Student: The target is a ubiquitin-like protein from Armillaria.

Target sequence: MSTVASSSQLSPPPKFETDDDELVSNSDSITLKVLASTGHEKTFKLKSSTSLRKLFHVYAQTTGKDIDTLKFIYEGQRLNPHYTPKMYSMENEDTIDVMLEQIGGMARK

Starting nanobody: QVQLVESGGGLVQAGGSLRLSCAASGSVSGIRSMGWYRQAPGKQRELVAAIYSNGITIYADSVKGRFTLSRDNAKNTVYLQMNSLKPEDTAVYYCNVRLSRFYWGQGTQVTVSS

The predicted pose of the binder on its target:
């Protein structure tokens, strides 16, 4: 099972692919769950080499939200939209948390 | 399967403190995150705080600076220290544990009186 080792290794794995990863990487679909702060989740399937910006865009469109108001978090880190699931070593069925961006200017206008 | 045991809720006056705990047991190998959500009457459930396996913790803006989430990895237990409680913190608090799927506790009532 190609994904079984991810949680157990726990240690930071190398970012580059190995021979075993090469066997899996050519079948590079990944399913990710995007979890709103309300606990509501949506599931998306994409290539692990696809820019996360594409996922964020589809999520915003599907939920009727302005993408600029959304913050996407994986394992406590804010995600860079130009990076890919593979670059973050995401695994099938991993969860991305989405929260509203804190937009200043409310106080002392 | 994963079993969650929540404790520590109750009634407290505004400005007071409570400490919630949630212990996970059963098939707990590979927990990705643990945390708390809450739901007040007539409102949607909302994330309060979560701690990931890498130790990073996130908080809802409404609780930052007042609530602290910590974890005892040996016991698969998380603690939510809630200080400077306000009436708007009144809610049922649910433990959440993430593995291959999401597990939810039964909820513990926190009531903050003015």
């Amino acid at each position: 099972m190609s994904t079984v080792a991810s949680s157990s290794q726990l240690s930071p794995p190398p970012k580059f692919e190995t021979d075993d990863d090469e066997l899996v990487s050519n079948s590079d679909s990944i399913t990710l769950k995007v979890l709103a702060s309300t606990g509501h989740e949506k599931t998306f399937k994409l290539k692990s080499s696809t820019s996360l910006r594409k996922l964020f865009h589809v999520y915003a469109q599907t939920t009727g939200k302005d993408i600029d108001t959304l913050k996407f978090i994986y394992e406590g880190q804010r995600l860079n939209p130009h990076y890919t699931p593979k670059m973050y070593s995401m695994e099938n069925e991993d969860t991305i948390d989405v929260m509203l961006e804190q937009i200043g200017g409310m106080a002392r206008k | 399967q994963v079993q969650l045991v929540e404790s520590g809720g109750g009634l407290v006056q505004a400005g007071g403190s409570l400490r919630l705990s949630c212990a996970a047991s059963g098939s707990v190998s590979g927990i990705r995150s643990m945390g708390w959500y809450r739901q007040a009457p007539g409102k949607q459930r909302e994330l309060v705080a979560a701690i990931y396996s890498n130790g990073i913790t996130i908080y809802a803006d409404s609780v930052k600076g007042r609530f602290t989430l910590s974890r005892d990895n040996a016991k698969n237990t998380v603690y939510l220290q809630m200080n400077s409680l306000k009436p708007e913190d009144t809610a049922v608090y649910y433990c959440n544990v993430r593995l291959s799927r999401f597990y939810w506790g039964q909820g513990t009532q926190v009531t903050v009186s003015s």

Tutor: All structures and binding outcomes here are predictions, with no measurements behind them.

Student: Numbering the nanobody sequentially, its CDR1 residue Arg32 forms salt bridges with target Glu91 and Asp94. Is binding lost with arginine 32 to lysine?

Tutor: No, it's predicted to be preserved. Lysine keeps both bridges, so either positive side chain seems to suit this acidic patch. The starting design remains our template, the best so far.

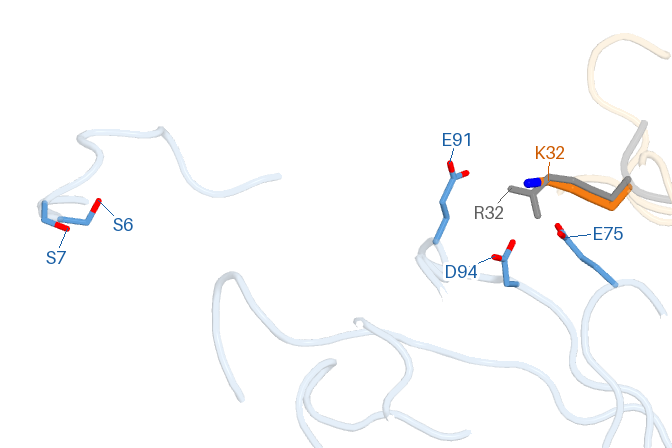
Arginine 32 to lysine near target Glu91 and Asp94, with the old side chain gray, the new one orange and target residues blue. Throughout, dashed lines are the polar contacts of just the one model drawn; the discussion ignores those that don't recur across predictions.

Student: In CDR3, Phe102 rests against target Leu35, Glu41 and Thr95. Characterise the outcome of phenylalanine 102 to arginine.

Tutor: Impaired binding is predicted, so Phe102 stays. No reliable pose emerges, leaving the cause unclear.

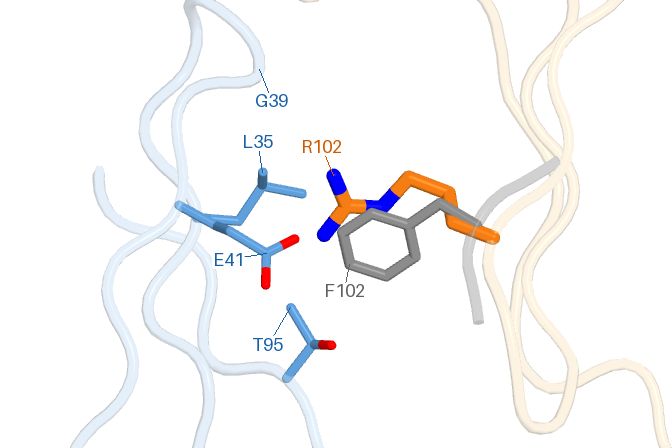
Phenylalanine 102 to arginine, laid onto the template's pose near target Leu35 and Glu41.

Student: In CDR2, Ser53 grazes target Glu75 and Ile56 lies against target Gly76. With serine 53 to histidine and isoleucine 56 to asparagine, would the nanobody lose grip?

Tutor: No, its predicted grip would tighten, making this the template. His53 packs against and hydrogen-bonds to Glu75, while Asn56 bonds to that residue's backbone. Polar partners probably suit this target loop, though neither change can take sole credit.

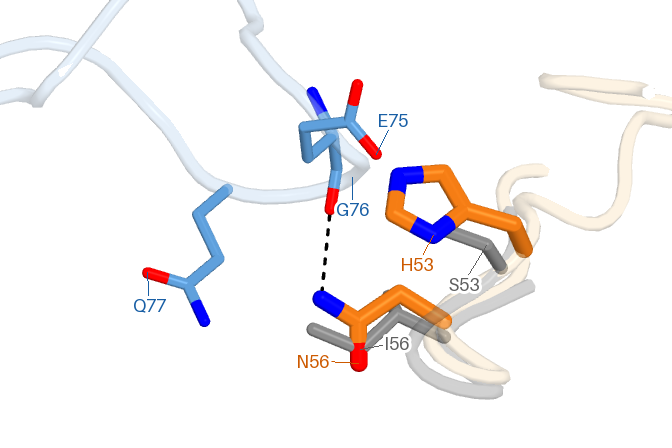
Serine 53 to histidine and isoleucine 56 to asparagine, near target Glu75 and Gly76.

Student: Arg32 now pairs with target Glu75 and Asp94. CDR2's Tyr52 covers target Glu75 and Gly76 and hydrogen-bonds to Asp97. Should I expect arginine 32 to leucine with tyrosine 52 to aspartate to leave binding intact, or change it?

Tutor: Change it, much for the worse, with no dependable pose predicted. Removing a positive charge and adding a negative one probably suits this acidic surface poorly. Both are discarded.

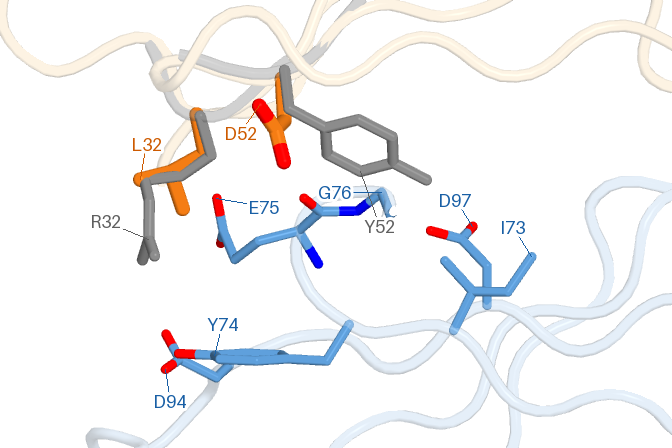
Arginine 32 to leucine and tyrosine 52 to aspartate, laid onto the template's pose near target Glu75, Asp94 and Asp97.

Student: Asn56 bonds to target Glu75's backbone, while CDR3's Arg98 touches target Leu35 and forms a salt bridge with Asp97. Does asparagine 56 to arginine with arginine 98 to serine enhance affinity over the template?

Tutor: No, predicted affinity is diminished, so neither is kept. The pose is uncertain. Serine cannot make the salt bridge, but either change could be responsible.

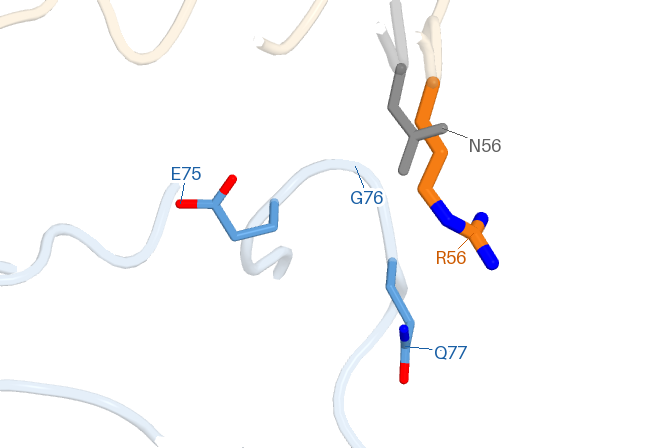
Asparagine 56 to arginine, near target Glu75 and Gly76.

Student: Is binding lost with tyrosine 52 to aspartate alone, at the contact with target Glu75, Gly76 and Asp97?

Tutor: Yes, predicted binding declines sharply even with Arg32 present, and no convincing pose remains. Aspartate probably sacrifices the ring's packing while bringing negative charge between two acids. Tyr52 stays.

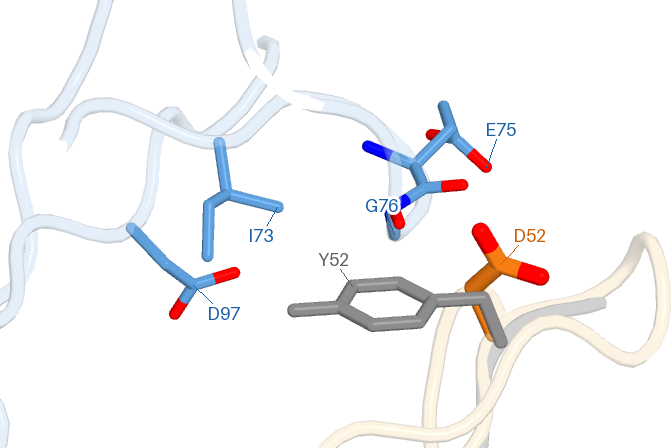
Tyrosine 52 to aspartate, laid onto the template's pose near target Glu75, Gly76 and Asp97.

Student: Characterise the outcome of arginine 98 to tyrosine, at the contact with target Leu35 and Asp97.

Tutor: Severely impaired binding is predicted, without a settled pose. A ring could offer packing but no positive charge for Asp97, which suggests the salt bridge matters. Arg98 stays.

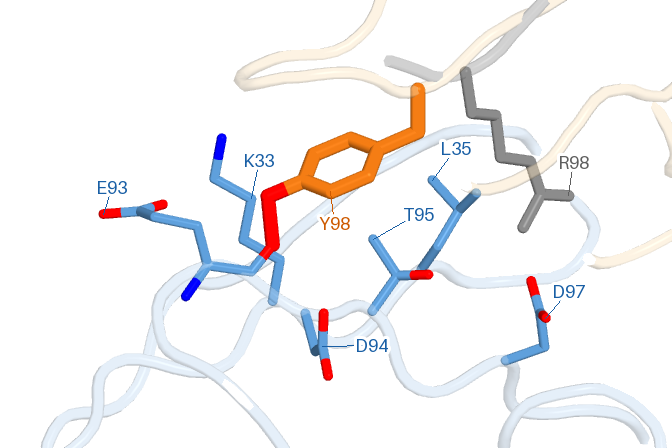
Arginine 98 to tyrosine, near target Leu35 and Asp97.

Student: Asn56 hydrogen-bonds to target Glu75's backbone. Would asparagine 56 to serine cost the nanobody grip?

Tutor: Yes, its modelled grip would loosen. Serine only brushes Glu75 and Gly76, and the nanobody's Arg32 and His53 also lose their bonds to Glu75. Asparagine, which we keep, seems to have the reach and bonding geometry to steady this cluster.

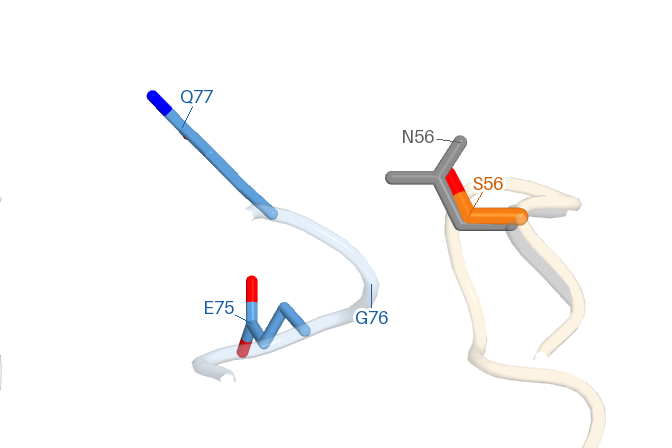
Asparagine 56 to serine, near target Glu75 and Gly76.

Student: Phe102 still touches target Leu35. Should I expect phenylalanine 102 to aspartate to leave binding intact, or change it?

Tutor: Change it, much for the better in the prediction, and this becomes the template. Asp102 sits near target Glu41, a like charge that cannot explain the gain. Elsewhere, the nanobody's Arg45 gains a backbone hydrogen bond with target Ser37, and Arg98 settles against target Thr95. Its Gln44 and Leu47 release target Thr38 and Ser37, respectively. The benefit may come from this shifted fit.

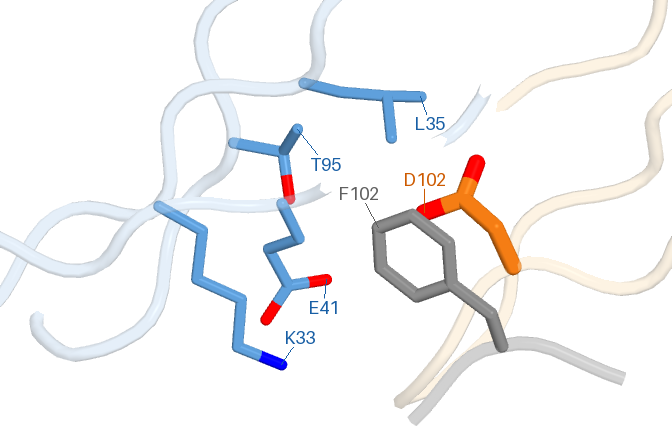
Phenylalanine 102 to aspartate, near target Leu35, Glu41 and Thr95.

Student: With Asp102 beside target Glu41, does aspartate 102 to alanine enhance affinity?

Tutor: No, computed affinity is greatly diminished, so aspartate stays. Alanine makes no lasting contact, the new Arg45 and Arg98 contacts vanish, and those of Gln44 and Leu47 return. Simply removing phenylalanine's bulk apparently isn't enough.

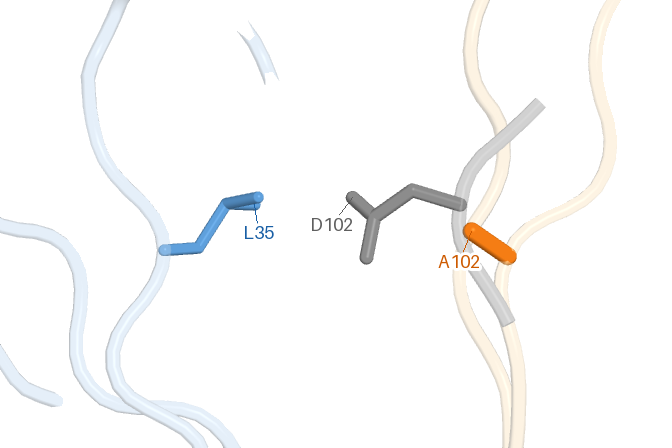
Aspartate 102 to alanine, near target Leu35.

Student: Is binding lost with aspartate 102 to threonine, again beside target Glu41?

Tutor: Yes, predicted binding falls steeply, and the template stands. Threonine finds no stable partner. Gln44 returns to target Thr38, the same Arg45 and Arg98 contacts go, and the nanobody's Ser100 loses a backbone hydrogen bond with target Lys33. Polarity alone seems insufficient.

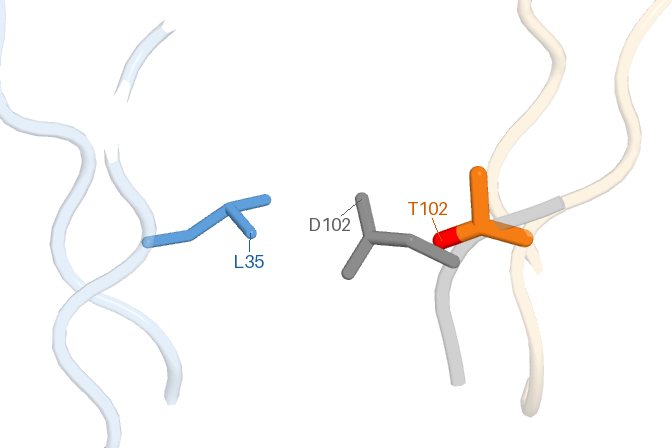
Aspartate 102 to threonine, near target Leu35.

Student: CDR2's Thr57 has no consistent target contact. Characterise the outcome of threonine 57 to isoleucine.

Tutor: Essentially unchanged binding is predicted, so Thr57 stays. Isoleucine also finds no partner, which probably explains the tolerance. The nanobody's Gln44 gains contact with target Thr38, while its Ile58 leaves target Ile73.

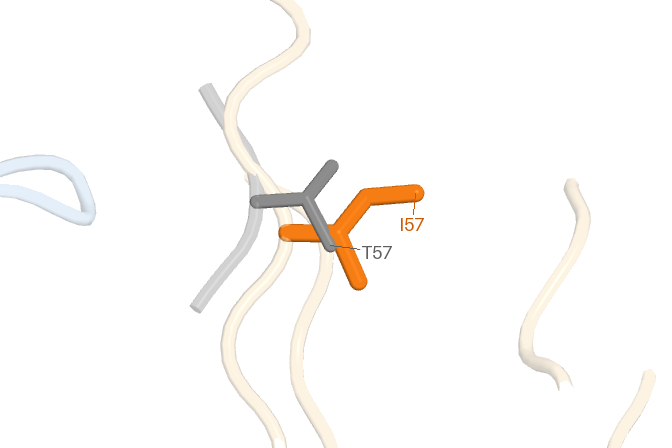
Threonine 57 to isoleucine, with no target residue close enough to draw.

Student: CDR2's Tyr59 just brushes target Met99. Would tyrosine 59 to phenylalanine cost grip?

Tutor: No, its predicted grip would tighten, and this becomes the template. The ring, now without its hydroxyl, still only grazes Met99, so the contacts don't explain the gain.

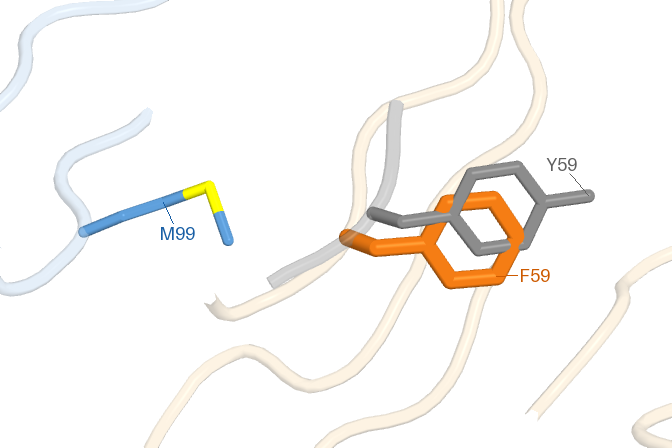
Tyrosine 59 to phenylalanine, near target Met99.

Student: Arg98 now leans on target Thr95 while pairing with Asp97. Should I expect arginine 98 to tyrosine to leave binding intact in this template, or change it?

Tutor: Change it, far for the worse, again with no trustworthy pose predicted. The bridge to Asp97 appears important in both settings, and Arg98 stays.

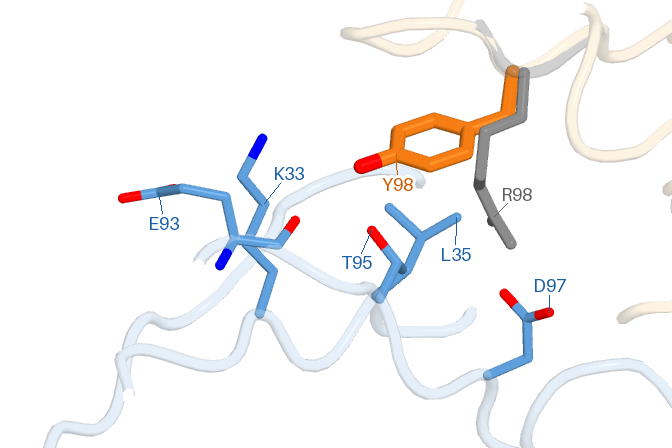
Arginine 98 to tyrosine, laid onto the template's pose near target Thr95 and Asp97.

Student: Tyr52 still covers target Glu75 and Gly76 and bonds to Asp97. Does tyrosine 52 to valine enhance affinity?

Tutor: No, predicted affinity is much diminished and the pose uncertain, so tyrosine stays. Valine is uncharged, so repulsion probably wasn't aspartate's only problem here. Both lack tyrosine's broad ring and far-reaching hydroxyl.

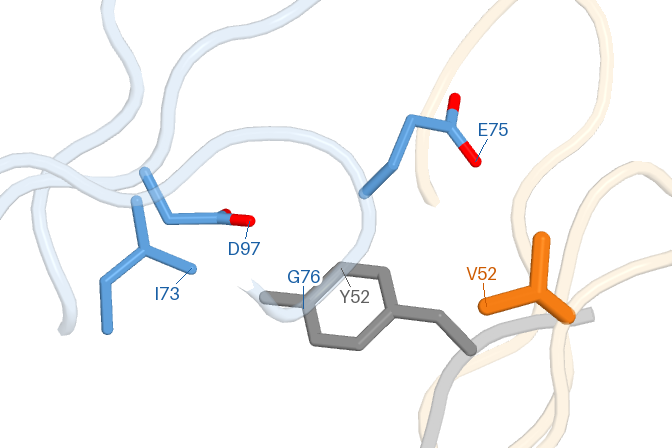
Tyrosine 52 to valine, laid onto the template's pose near target Glu75, Gly76 and Asp97.

Student: Asp102 remains close to target Glu41. Is binding lost with aspartate 102 to isoleucine?

Tutor: Yes, predicted binding declines heavily, and aspartate stays. Isoleucine nestles against target Leu35, as phenylalanine did, yet that hydrophobic contact apparently cannot replace whatever aspartate supplies.

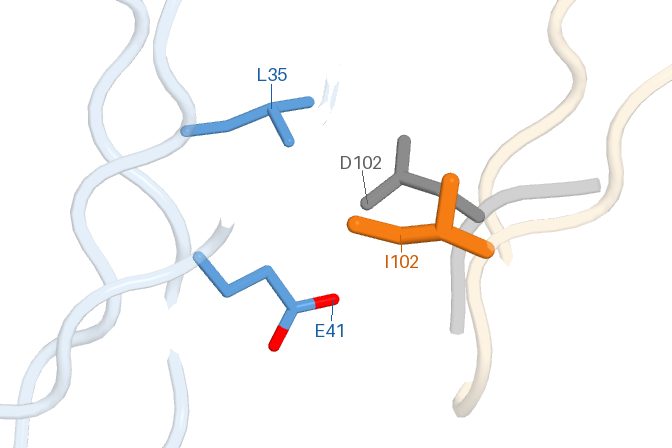
Aspartate 102 to isoleucine, near target Leu35 and Glu41.

Student: Which design is best overall?

Tutor: The one combining serine 53 to histidine, isoleucine 56 to asparagine, tyrosine 59 to phenylalanine and phenylalanine 102 to aspartate. It is predicted to bind far better than the start, with moderate confidence in its interface.

Final nanobody: QVQLVESGGGLVQAGGSLRLSCAASGSVSGIRSMGWYRQAPGKQRELVAAIYHNGNTIFADSVKGRFTLSRDNAKNTVYLQMNSLKPEDTAVYYCNVRLSRDYWGQGTQVTVSS

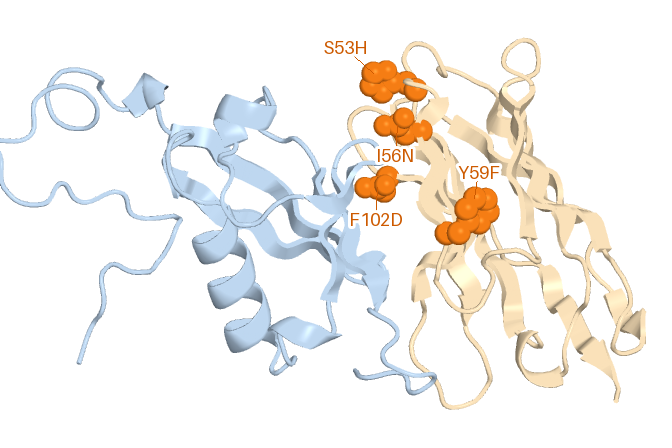
The final complex, with the target pale blue, the nanobody pale orange and side chains that differ from the start as orange spheres.

Student: What does this target want from a binder?

Tutor: The predictions favor positive and hydrogen-bonding side chains facing its acidic residues. That means Arg98 for target Asp97, and arginine at 32 for target Glu75 and Asp94, with lysine comparable in the starting design. They favor Tyr52 lying over the target's Glu75 and Gly76 while bonding to Asp97, and His53, Asn54 and Asn56 bonding to Glu75.

Hydrophobic contacts complete the modelled interface: Ile58 meets target Ile73 and Met99, and the framework's Leu47 and Trp104 meet target Met99 and Leu35, respectively, though these nanobody positions go untested. Aspartate is preferred at 102 and phenylalanine at 59, for reasons their direct contacts leave unexplained.

The predictions argue against losing the ring at 52, removing the charge at 98, shortening Asn56 to serine, or trading Asp102 for a small neutral or hydrophobic side chain.